A nanobody against a rhodanese-related sulfurtransferase from Rhodobacterales

A phenylalanine on one helix of this sulfurtransferase lies among the nonpolar side chains of the site examined here, with a glutamate one turn away and the protein's N-terminal segment nearby. All structures below are models, and the effects on binding are estimates that no experiment has tested.

Target sequence: MTNYQLPNISAEDAIAALNTSQPPVLIDVRKEQARGAIGVQGAIWINPMTLDHQQASAMPRGSTLIYCVHGHEVSQFACALARIHGVDAKYVIGGFAALAATGARMEDFA

Starting nanobody: QVQLVETGGGLVQPGGSLRLSCTASGFTFSSSVMTWYRQAPGKQRELVAVINSSGGRTNYTDSVRGRFTISRDNTKNMVYLQMNSLKPEDTAVYYCNVGNSSSWGQGTQVTVSS

Folding the sequences together gives this model.
């Protein structure tokens, strides 16, 4: 009855999930000017300023983790939007900063 | 402590309108994502609308898109749900919430019945 508030996940648990044989989809919703040149390995960037209901409704319904810089409003809004459209989404507490501090694998953007 | 008080529910005929209000305290309202949920009898609570901290970005479930409008007033720490063209399937208790808070208000009952 009470499990439909915005779900979240710690950076530690997110990294553990990403290292399984069936990892969740990882979405980076840092604003373009905040991304810099490095992101978590395997993350798909989606511009949070243009993400709309049509993009969200086209997302796969599987497990999905969403991060922004610090795990505040941007990833929470993206998580709510994804979940409204049936995506099994969670936002990462502490965002990219926490993932980096906890040792997530990183990649440079091409 | 997060406190949320929903008001504005009532009994309305199909096609009618209601405006729900949510008064929020115990957190930094102007930097928070706000949501509306609803719970019909015997069903799980479902997320129906979301608004970002500035109010410039909103989204809705397909069943209410075009009929409901979420808005906010950061000077009053209020979030609203304008509900137009109401249908019997909109009958539910409506709740607002902030981010992933586990604190809930009492909700406000909306009943759409001929």
């Amino acid at each position: 009855m009470t499990n439909y508030q915005l779900p979240n996940i710690s950076a530690e648990d997110a990294i553990a999930a990403l290292n399984t044989s069936q990892p969740p989809v990882l979405i980076d919703v840092r604003k373009e000017q905040a991304r810099g040149a490095i992101g978590v390995q395997g993350a798909i960037w989606i511009n949070p300023m243009t993400l709309d209901h049509q993009q969200a409704s086209a997302m796969p319904r599987g497990s999905t983790l969403i991060y922004c810089v610090h795990g505040h409003e941007v990833s929470q809004f993206a998580c709510a939007l994804a979940r409204i459209h049936g995506v099994d989404a969670k936002y990462v507490i502490g965002g990219f900063a926490a993932l980096a501090a906890t040792g997530a694998r990183m990649e440079d953007f091409a | 402590q997060v406190q949320l008080v929903e008001t504005g529910g009532g009994l309305v005929q199909p096609g009618g309108s209601l405006r729900l209000s949510c008064t929020a305290s115990g957190f930094t309202f102007s930097s928070s994502v706000m949501t509306w949920y609803r719970q019909a009898p015997g069903k799980q609570r479902e997320l129906v609308a979301v608004i970002n901290s500035s109010g410039g970005r909103t989204n809705y479930t397909d069943s209410v898109r075009g009929r409901f409008t979420i808005s906010r007033d950061n000077t009053k720490n209020m979030v609203y749900l304008q509900m137009n063209s109401l249908k019997p399937e909109d009958t539910a208790v409506y709740y607002c919430n902030v981010g992933n808070s586990s604190s809930w208000g009492q909700g406000t009952q909306v009943t759409v019945s001929s």

Both chains are numbered sequentially, without an antibody numbering scheme. At the outset, the binder's CDR1 and CDR2 loops meet the helix bearing target E73 and F77, while CDR3 lies near target Q5, L6 and Y91. Every change is made in the binder, and each variant is compared with the working design, the best found up to that point.

1. The first variant combines N52->M, R57->S and G99->Q. N52 and R57 rest on target F77, R57 also hydrogen-bonds to the backbone of target P48, M49 and L51, and G99 grazes target L6 and Q76. It would seem that these changes leave predicted affinity far lower, with no reliable pose. Serine is probably too short to replace arginine's backbone bonds.

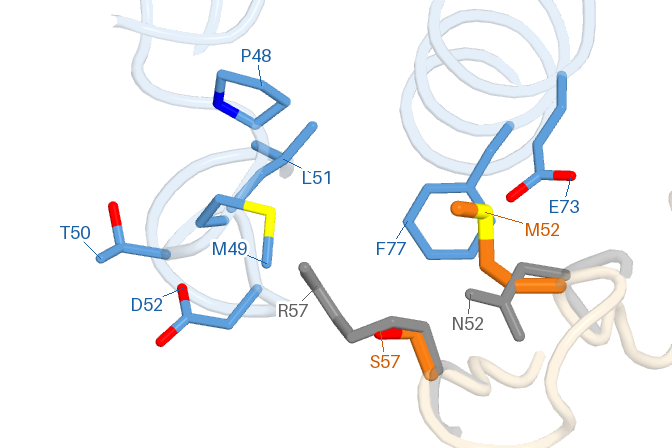
R57->S and N52->M near target P48, M49, L51 and F77, with old side chains gray, new ones orange and target residues blue. Only one of the repeated predictions is pictured each time, with dashes for its possible hydrogen bonds; the text counts only contacts that most of the models share.

2. Next come S53->R, T58->D and N59->M. S53 hydrogen-bonds to target E73, T58 brushes target F77, and N59 lies against target H53 and L81 while bonding to H85. Swap these in and the nanobody ends up a much weaker predicted binder, without a dependable placement. Polar bonds to E73 and H85 may be lost, though no change is isolated.

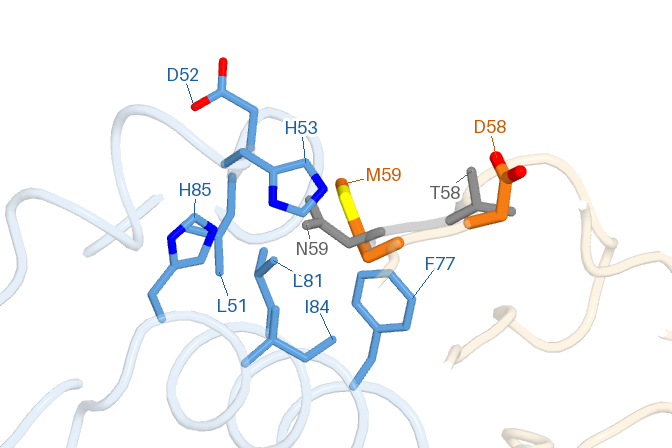
N59->M and T58->D near target H53, F77, L81 and H85.

3. N59->Q lengthens the amide beside target H85, while G99->N and S101->H enlarge residues that skim target L6, Q76 and Q5. Under these changes, modelled affinity moves sharply downward and the pose is uncertain. Preserving the amide at 59 does not suffice here, perhaps because reach matters or CDR3 becomes crowded.

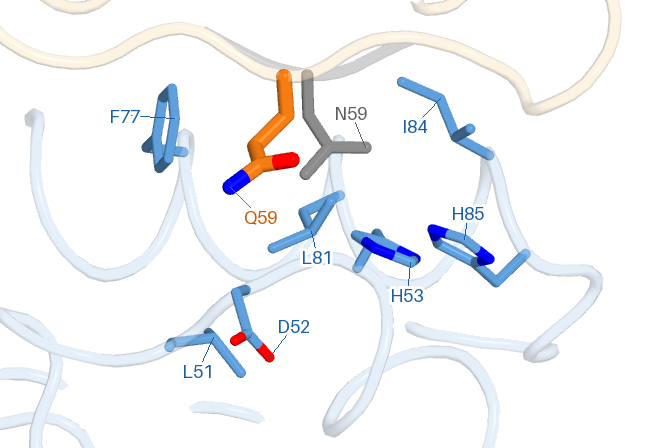
N59->Q near target H53, L81 and H85.

4. I51->V and S102->L alter marginal contacts with target F77 and Q5, and N59->Y replaces the residue against target H53, L81 and H85. The combination seems to hurt predicted binding severely, and no convincing complex emerges. A tyrosine ring may be too large for the space asparagine occupies.

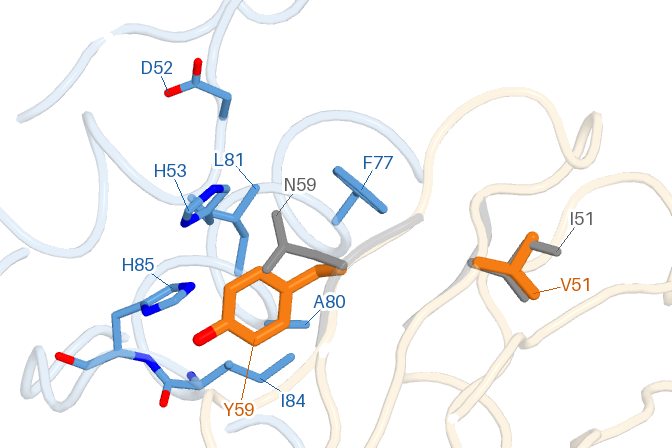
N59->Y and I51->V near target H53, F77, L81 and H85, with the variant overlaid on the earlier pose.

5. V33->Q changes a residue packed on target E73 and F77, R57->L replaces the arginine bonded to the target's backbone, and G99->A adds a methyl near target L6. Following these changes, the binder is expected to bind far more weakly, and its position is unresolved. Leucine's side chain cannot donate hydrogen bonds, and glutamine may suit the F77 ring less than valine does.

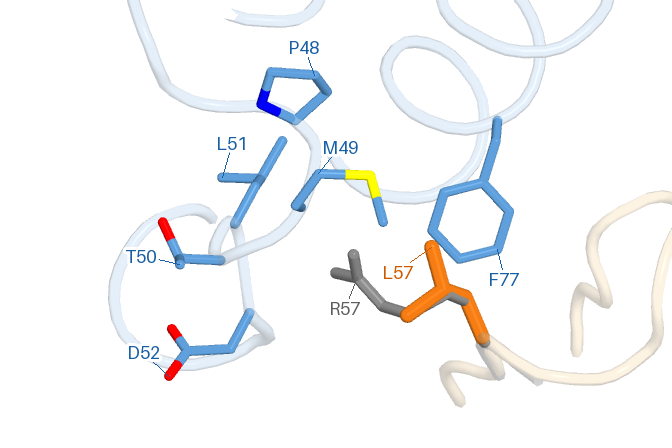
R57->L near target P48, M49, L51 and F77, with the variant overlaid on the earlier pose.

6. G99->R, N100->E and S101->I rewrite CDR3, where N100 both packs against and hydrogen-bonds to target Y91 and its neighbours touch the target only lightly. When introduced together, they greatly impair modelled binding, leaving no trustworthy pose. New charge and bulk in so short a loop could be responsible.

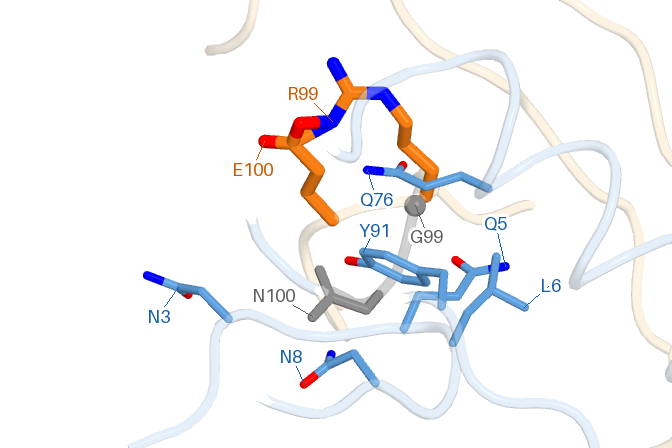
N100->E and G99->R near target Q5, L6, Q76 and Y91.

7. S32->N changes a residue with no regular target contact, R57->S shortens the side chain reaching target P48, M49 and L51, and N100->Q extends the amide at target Y91. It would seem that this set leaves predicted affinity much lower, with the docking undetermined. As in variants 1 and 5, losing the arginine is a plausible cause.

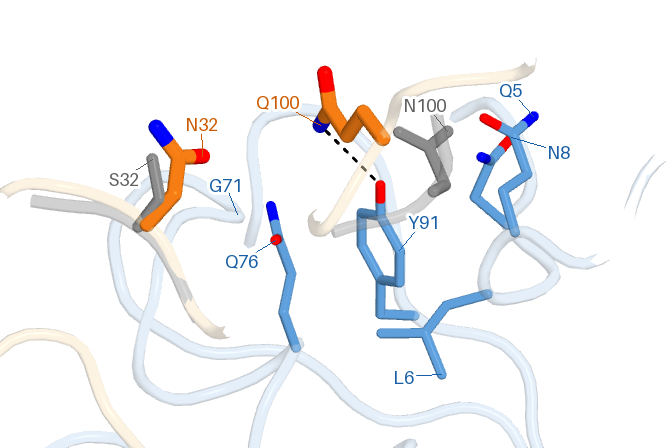
N100->Q and S32->N near target Q5, L6, Q76 and Y91.

8. R57->S and N100->Q, at the target's P48 loop and Y91 respectively, now accompany S102->R, whose serine grazes target Q5. Swap these in and the design ends up a far weaker binder by prediction, again with no settled pose. Because N100->Q has so far always come with R57->S, its own effect cannot be read.

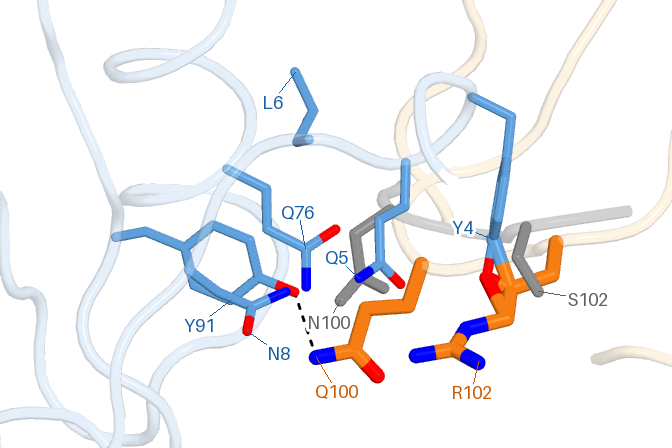
N100->Q and S102->R near target Y4, Q5, L6 and Y91.

9. S31->A, S53->T and G99->A are small changes to residues that respectively brush target E73, hydrogen-bond to it, and skim target L6 and Q76. Under them, computed affinity hardly moves, and the working design is retained. T53 keeps a bond to E73 and packs against it, and A99 settles on L6 and Q76. These gains may be offset as the backbone bond from position 53 disappears and binder N59 leaves target H53.

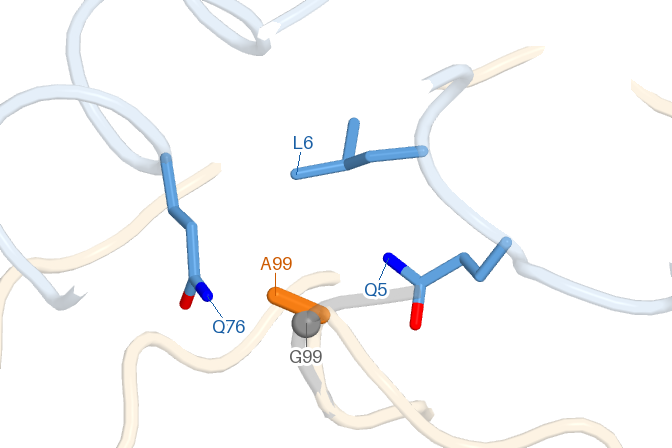
G99->A near target Q5, L6 and Q76.

10. N52->G removes a side chain resting on target F77, while S101->T and S102->G alter slight contacts with target Q5. The changes seem to hurt predicted binding. G52 only grazes E73 and F77, and neither CDR3 residue holds a steady contact. Leaving the aromatic ring less covered is the likeliest cost.

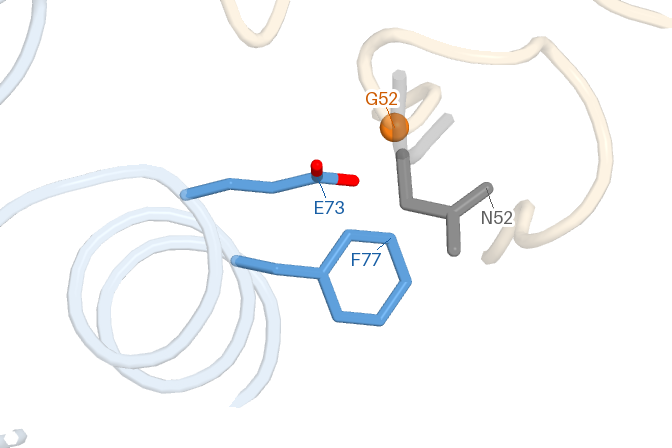
N52->G near target E73 and F77.

11. V50->K replaces a valine packed on target F77, A80 and I84, alongside G99->N and S101->A at the light contacts with target L6, Q76 and Q5. Following these changes, the binder is predicted to bind much more weakly and cannot be placed with confidence. Burying a charge against that nonpolar patch would be expensive.

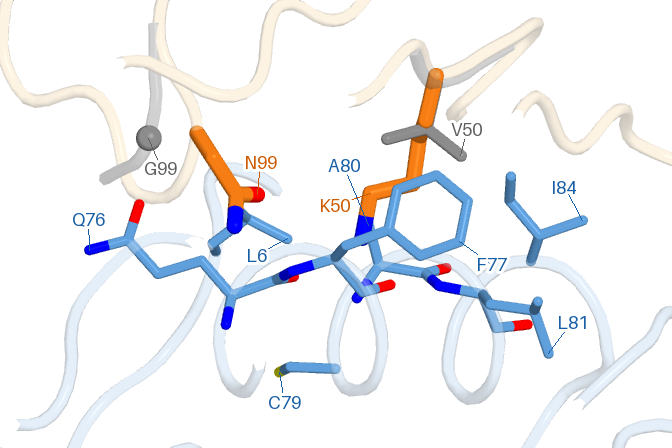
V50->K and G99->N near target L6, Q76, F77, A80 and I84, with the variant overlaid on the earlier pose.

12. V50->W, S53->F and N59->F put aromatic rings at the positions contacting target A80, E73 and H85, respectively. When introduced into the binder, they strongly impair computed binding, and no credible pose remains. Small residues already reach the target at 50 and 59, so large rings there may hold the surfaces apart.

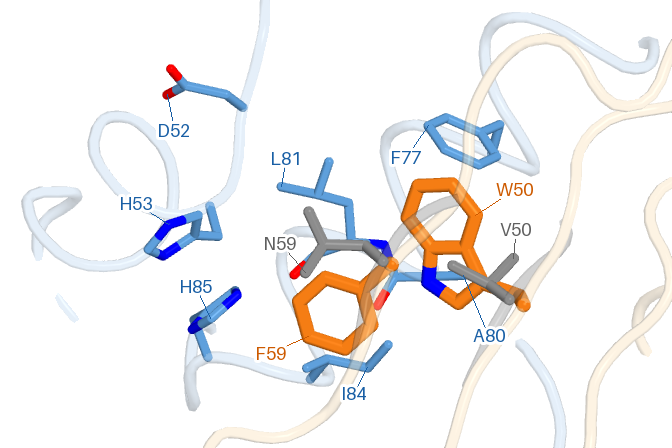
N59->F and V50->W near target F77, A80, L81, I84 and H85, with the variant overlaid on the earlier pose.

13. V50->T and N52->I change residues lying on target F77, and S101->H replaces a serine just touching target Q5. It would seem that the trio leaves modelled affinity far lower, with no clear binding arrangement. Threonine matches valine in size but brings a hydroxyl to a nonpolar surface, although either accompanying change could also contribute.

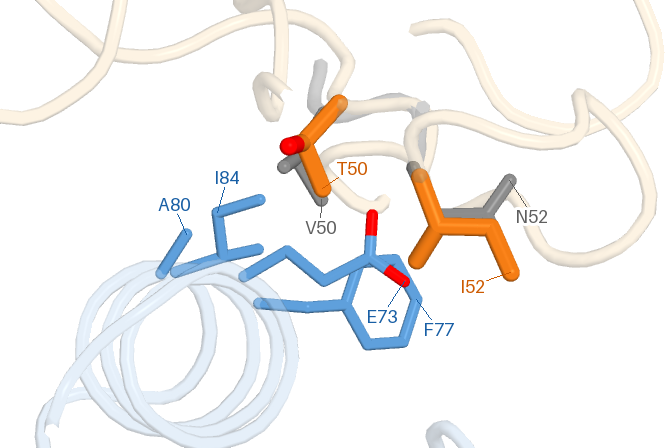
V50->T and N52->I near target E73, F77, A80 and I84.

14. M34->S changes a residue without steady target contact, N52->L replaces the amide on target F77, and N100->Q lengthens the one on target Y91. Swap these in and the nanobody ends up a stronger predicted binder, becoming the working design. L52 packs on both E73 and F77, while Q100 packs on target L6 and hydrogen-bonds to its backbone and to Q5. Elsewhere, binder S31 bonds backbone to backbone with E73, V33 bonds to target Q76, and Y95 meets target Y4. Binder V50 loses target I84, and N59 loses target H53 and H85. The gain may come from this broader rearrangement, and it suggests that N100->Q was not the main problem in variants 7 and 8.

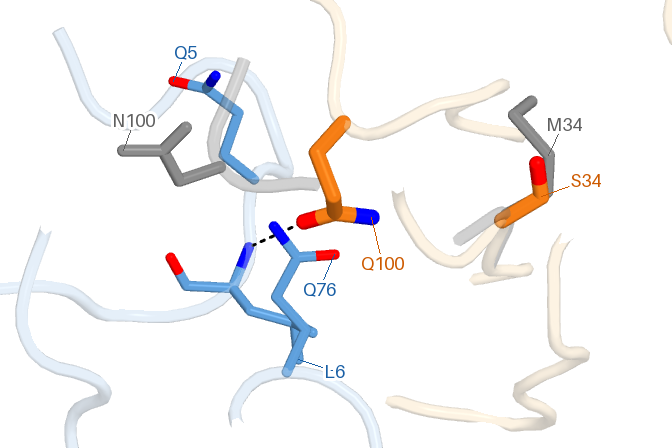
N100->Q and M34->S near target Q5, L6 and Q76, with the earlier binder overlaid on the variant's pose.

15. On this background come S53->T at the bonds to target E73, R57->K at the contacts with target P48, L51 and F77, and S102->P beside target N3 and Q5. Under these changes, predicted affinity moves steeply downward. Yet K57 keeps arginine's contacts and T53 keeps the backbone bond to E73. The side-chain bond to E73 goes and contacts around target T2 and Y4 are reshuffled, but this hardly explains so large a drop. Proline may constrain CDR3 unfavorably.

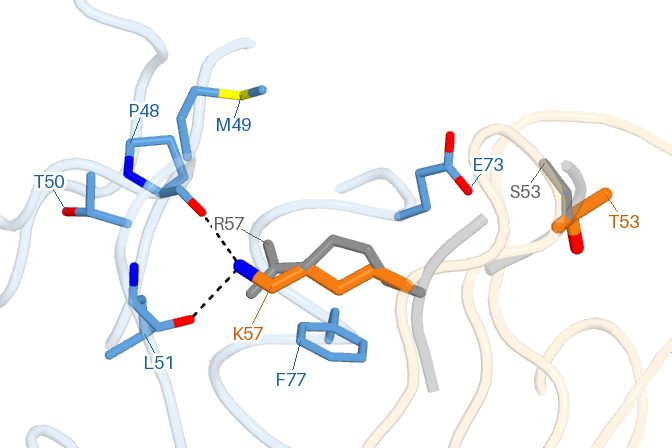
R57->K and S53->T near target P48, L51, E73 and F77.

16. S32->T changes a serine now bonded to target Q76, S53->E replaces the one bonded to target E73, and S101->Y enlarges a residue skimming target N3 and Q5. The set seems to hurt modelled binding greatly, and the pose becomes unreliable. Repulsion between the new glutamate and E73 is a reasonable suspect.

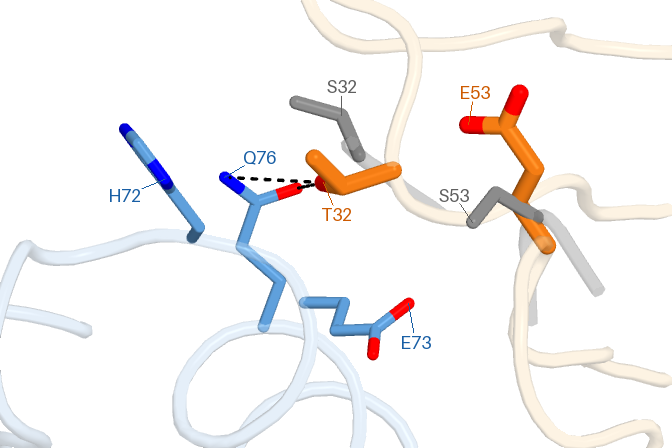
S32->T and S53->E near target H72, E73 and Q76.

17. S53->V removes the hydroxyl bonded to target E73, S101->D adds charge near target N3 and Q5, and S103->F enlarges a residue with no lasting contact. Following these changes, the binder is expected to bind far more weakly. With no well-defined complex, the effect at 53 cannot be separated from those in CDR3.

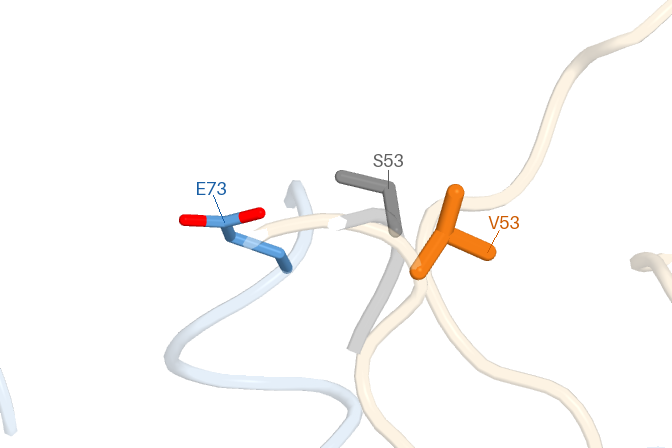
S53->V beside target E73.

18. F29->S changes a residue with no steady target contact, S31->R replaces a serine bonded to target H72 and the E73 backbone, and S53->H replaces the other serine bonded to E73. When introduced together, they improve predicted binding, and the variant becomes the working design. R31 keeps the serine's bonds, packs on H72 and forms a salt bridge with E73. Binder H53 makes no steady contact and V33 leaves E73, while Q100 adds packing on target Q5 and a bond to Y91. The salt bridge plausibly outweighs the bonds lost at 53.

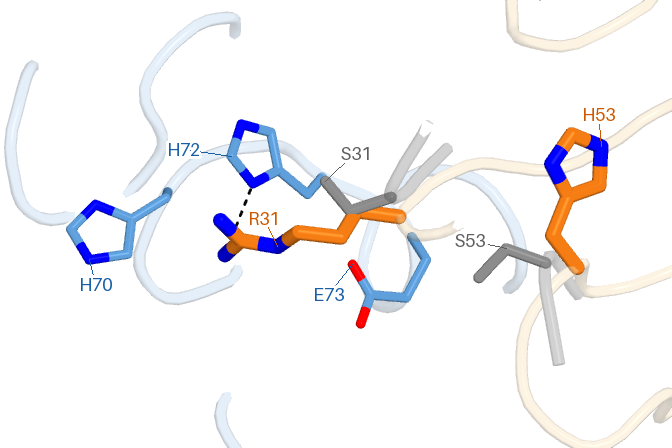
S31->R and S53->H near target H70, H72 and E73.

19. L52->Y and T58->M alter residues that respectively pack on and brush target F77, and Q100->H replaces the glutamine engaging target Q5, L6, Q76 and Y91. It would seem that these changes leave computed affinity lower. Y52 and M58 keep their predecessors' contacts, but H100 retains only its backbone bond to Q5 and packing on Q76. The ring probably cannot match glutamine's reach to L6 and Y91, and renewed E73 contacts from binder V33 and H53 appear not to compensate.

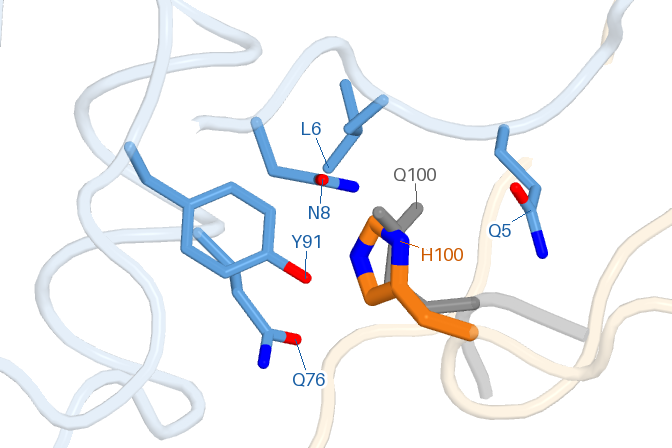
Q100->H near target Q5, L6, Q76 and Y91.

The best design overall is variant 18, carrying F29->S, S31->R, M34->S, N52->L, S53->H and N100->Q. It is predicted to bind far better than the starting nanobody, although its modelled interface is only moderately certain.

Final sequence: QVQLVETGGGLVQPGGSLRLSCTASGFTSSRSVSTWYRQAPGKQRELVAVILHSGGRTNYTDSVRGRFTISRDNTKNMVYLQMNSLKPEDTAVYYCNVGQSSSWGQGTQVTVSS

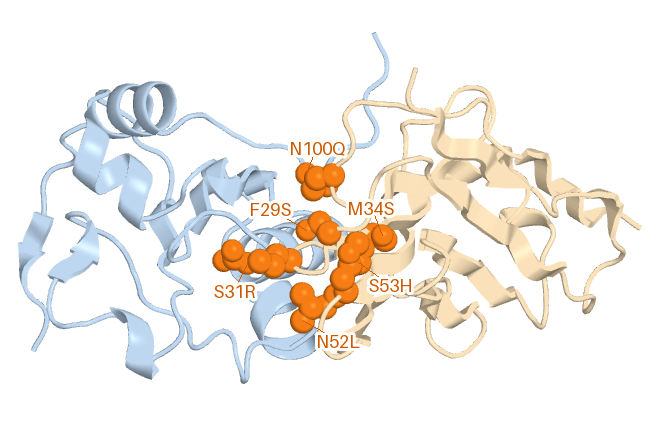
The final complex, with the target pale blue, the binder pale orange and side chains that differ from the start as orange spheres.

Since changes always came in groups, the preferences of this target are inferences. Over target F77 and A80, the predictions favor modest nonpolar side chains, with valine at binder 33 and 50 and leucine at 52, flanked by L47 on target A80 and I84. At the polar rim, they favor arginine at 31 for target H72 and E73, serine at 32 for Q76, and arginine at 57 for the P48 and L51 backbone. Glutamine at 100 links target Q5, L6 and Y91, while binder Y37, R45, Y95, N97 and W104 surround target Y4.

The predictions argue against charge, polarity or bulk at 50, glycine at 52, an acid near target E73, and histidine at 100. Every variant replacing R57 or N59 fares far worse, so both are best kept, with N59 resting on target L81. Large or charged residues at 99 and 101 likewise occur only in much weaker predicted binders. Position 53 need not bond to E73, at least when R31 does.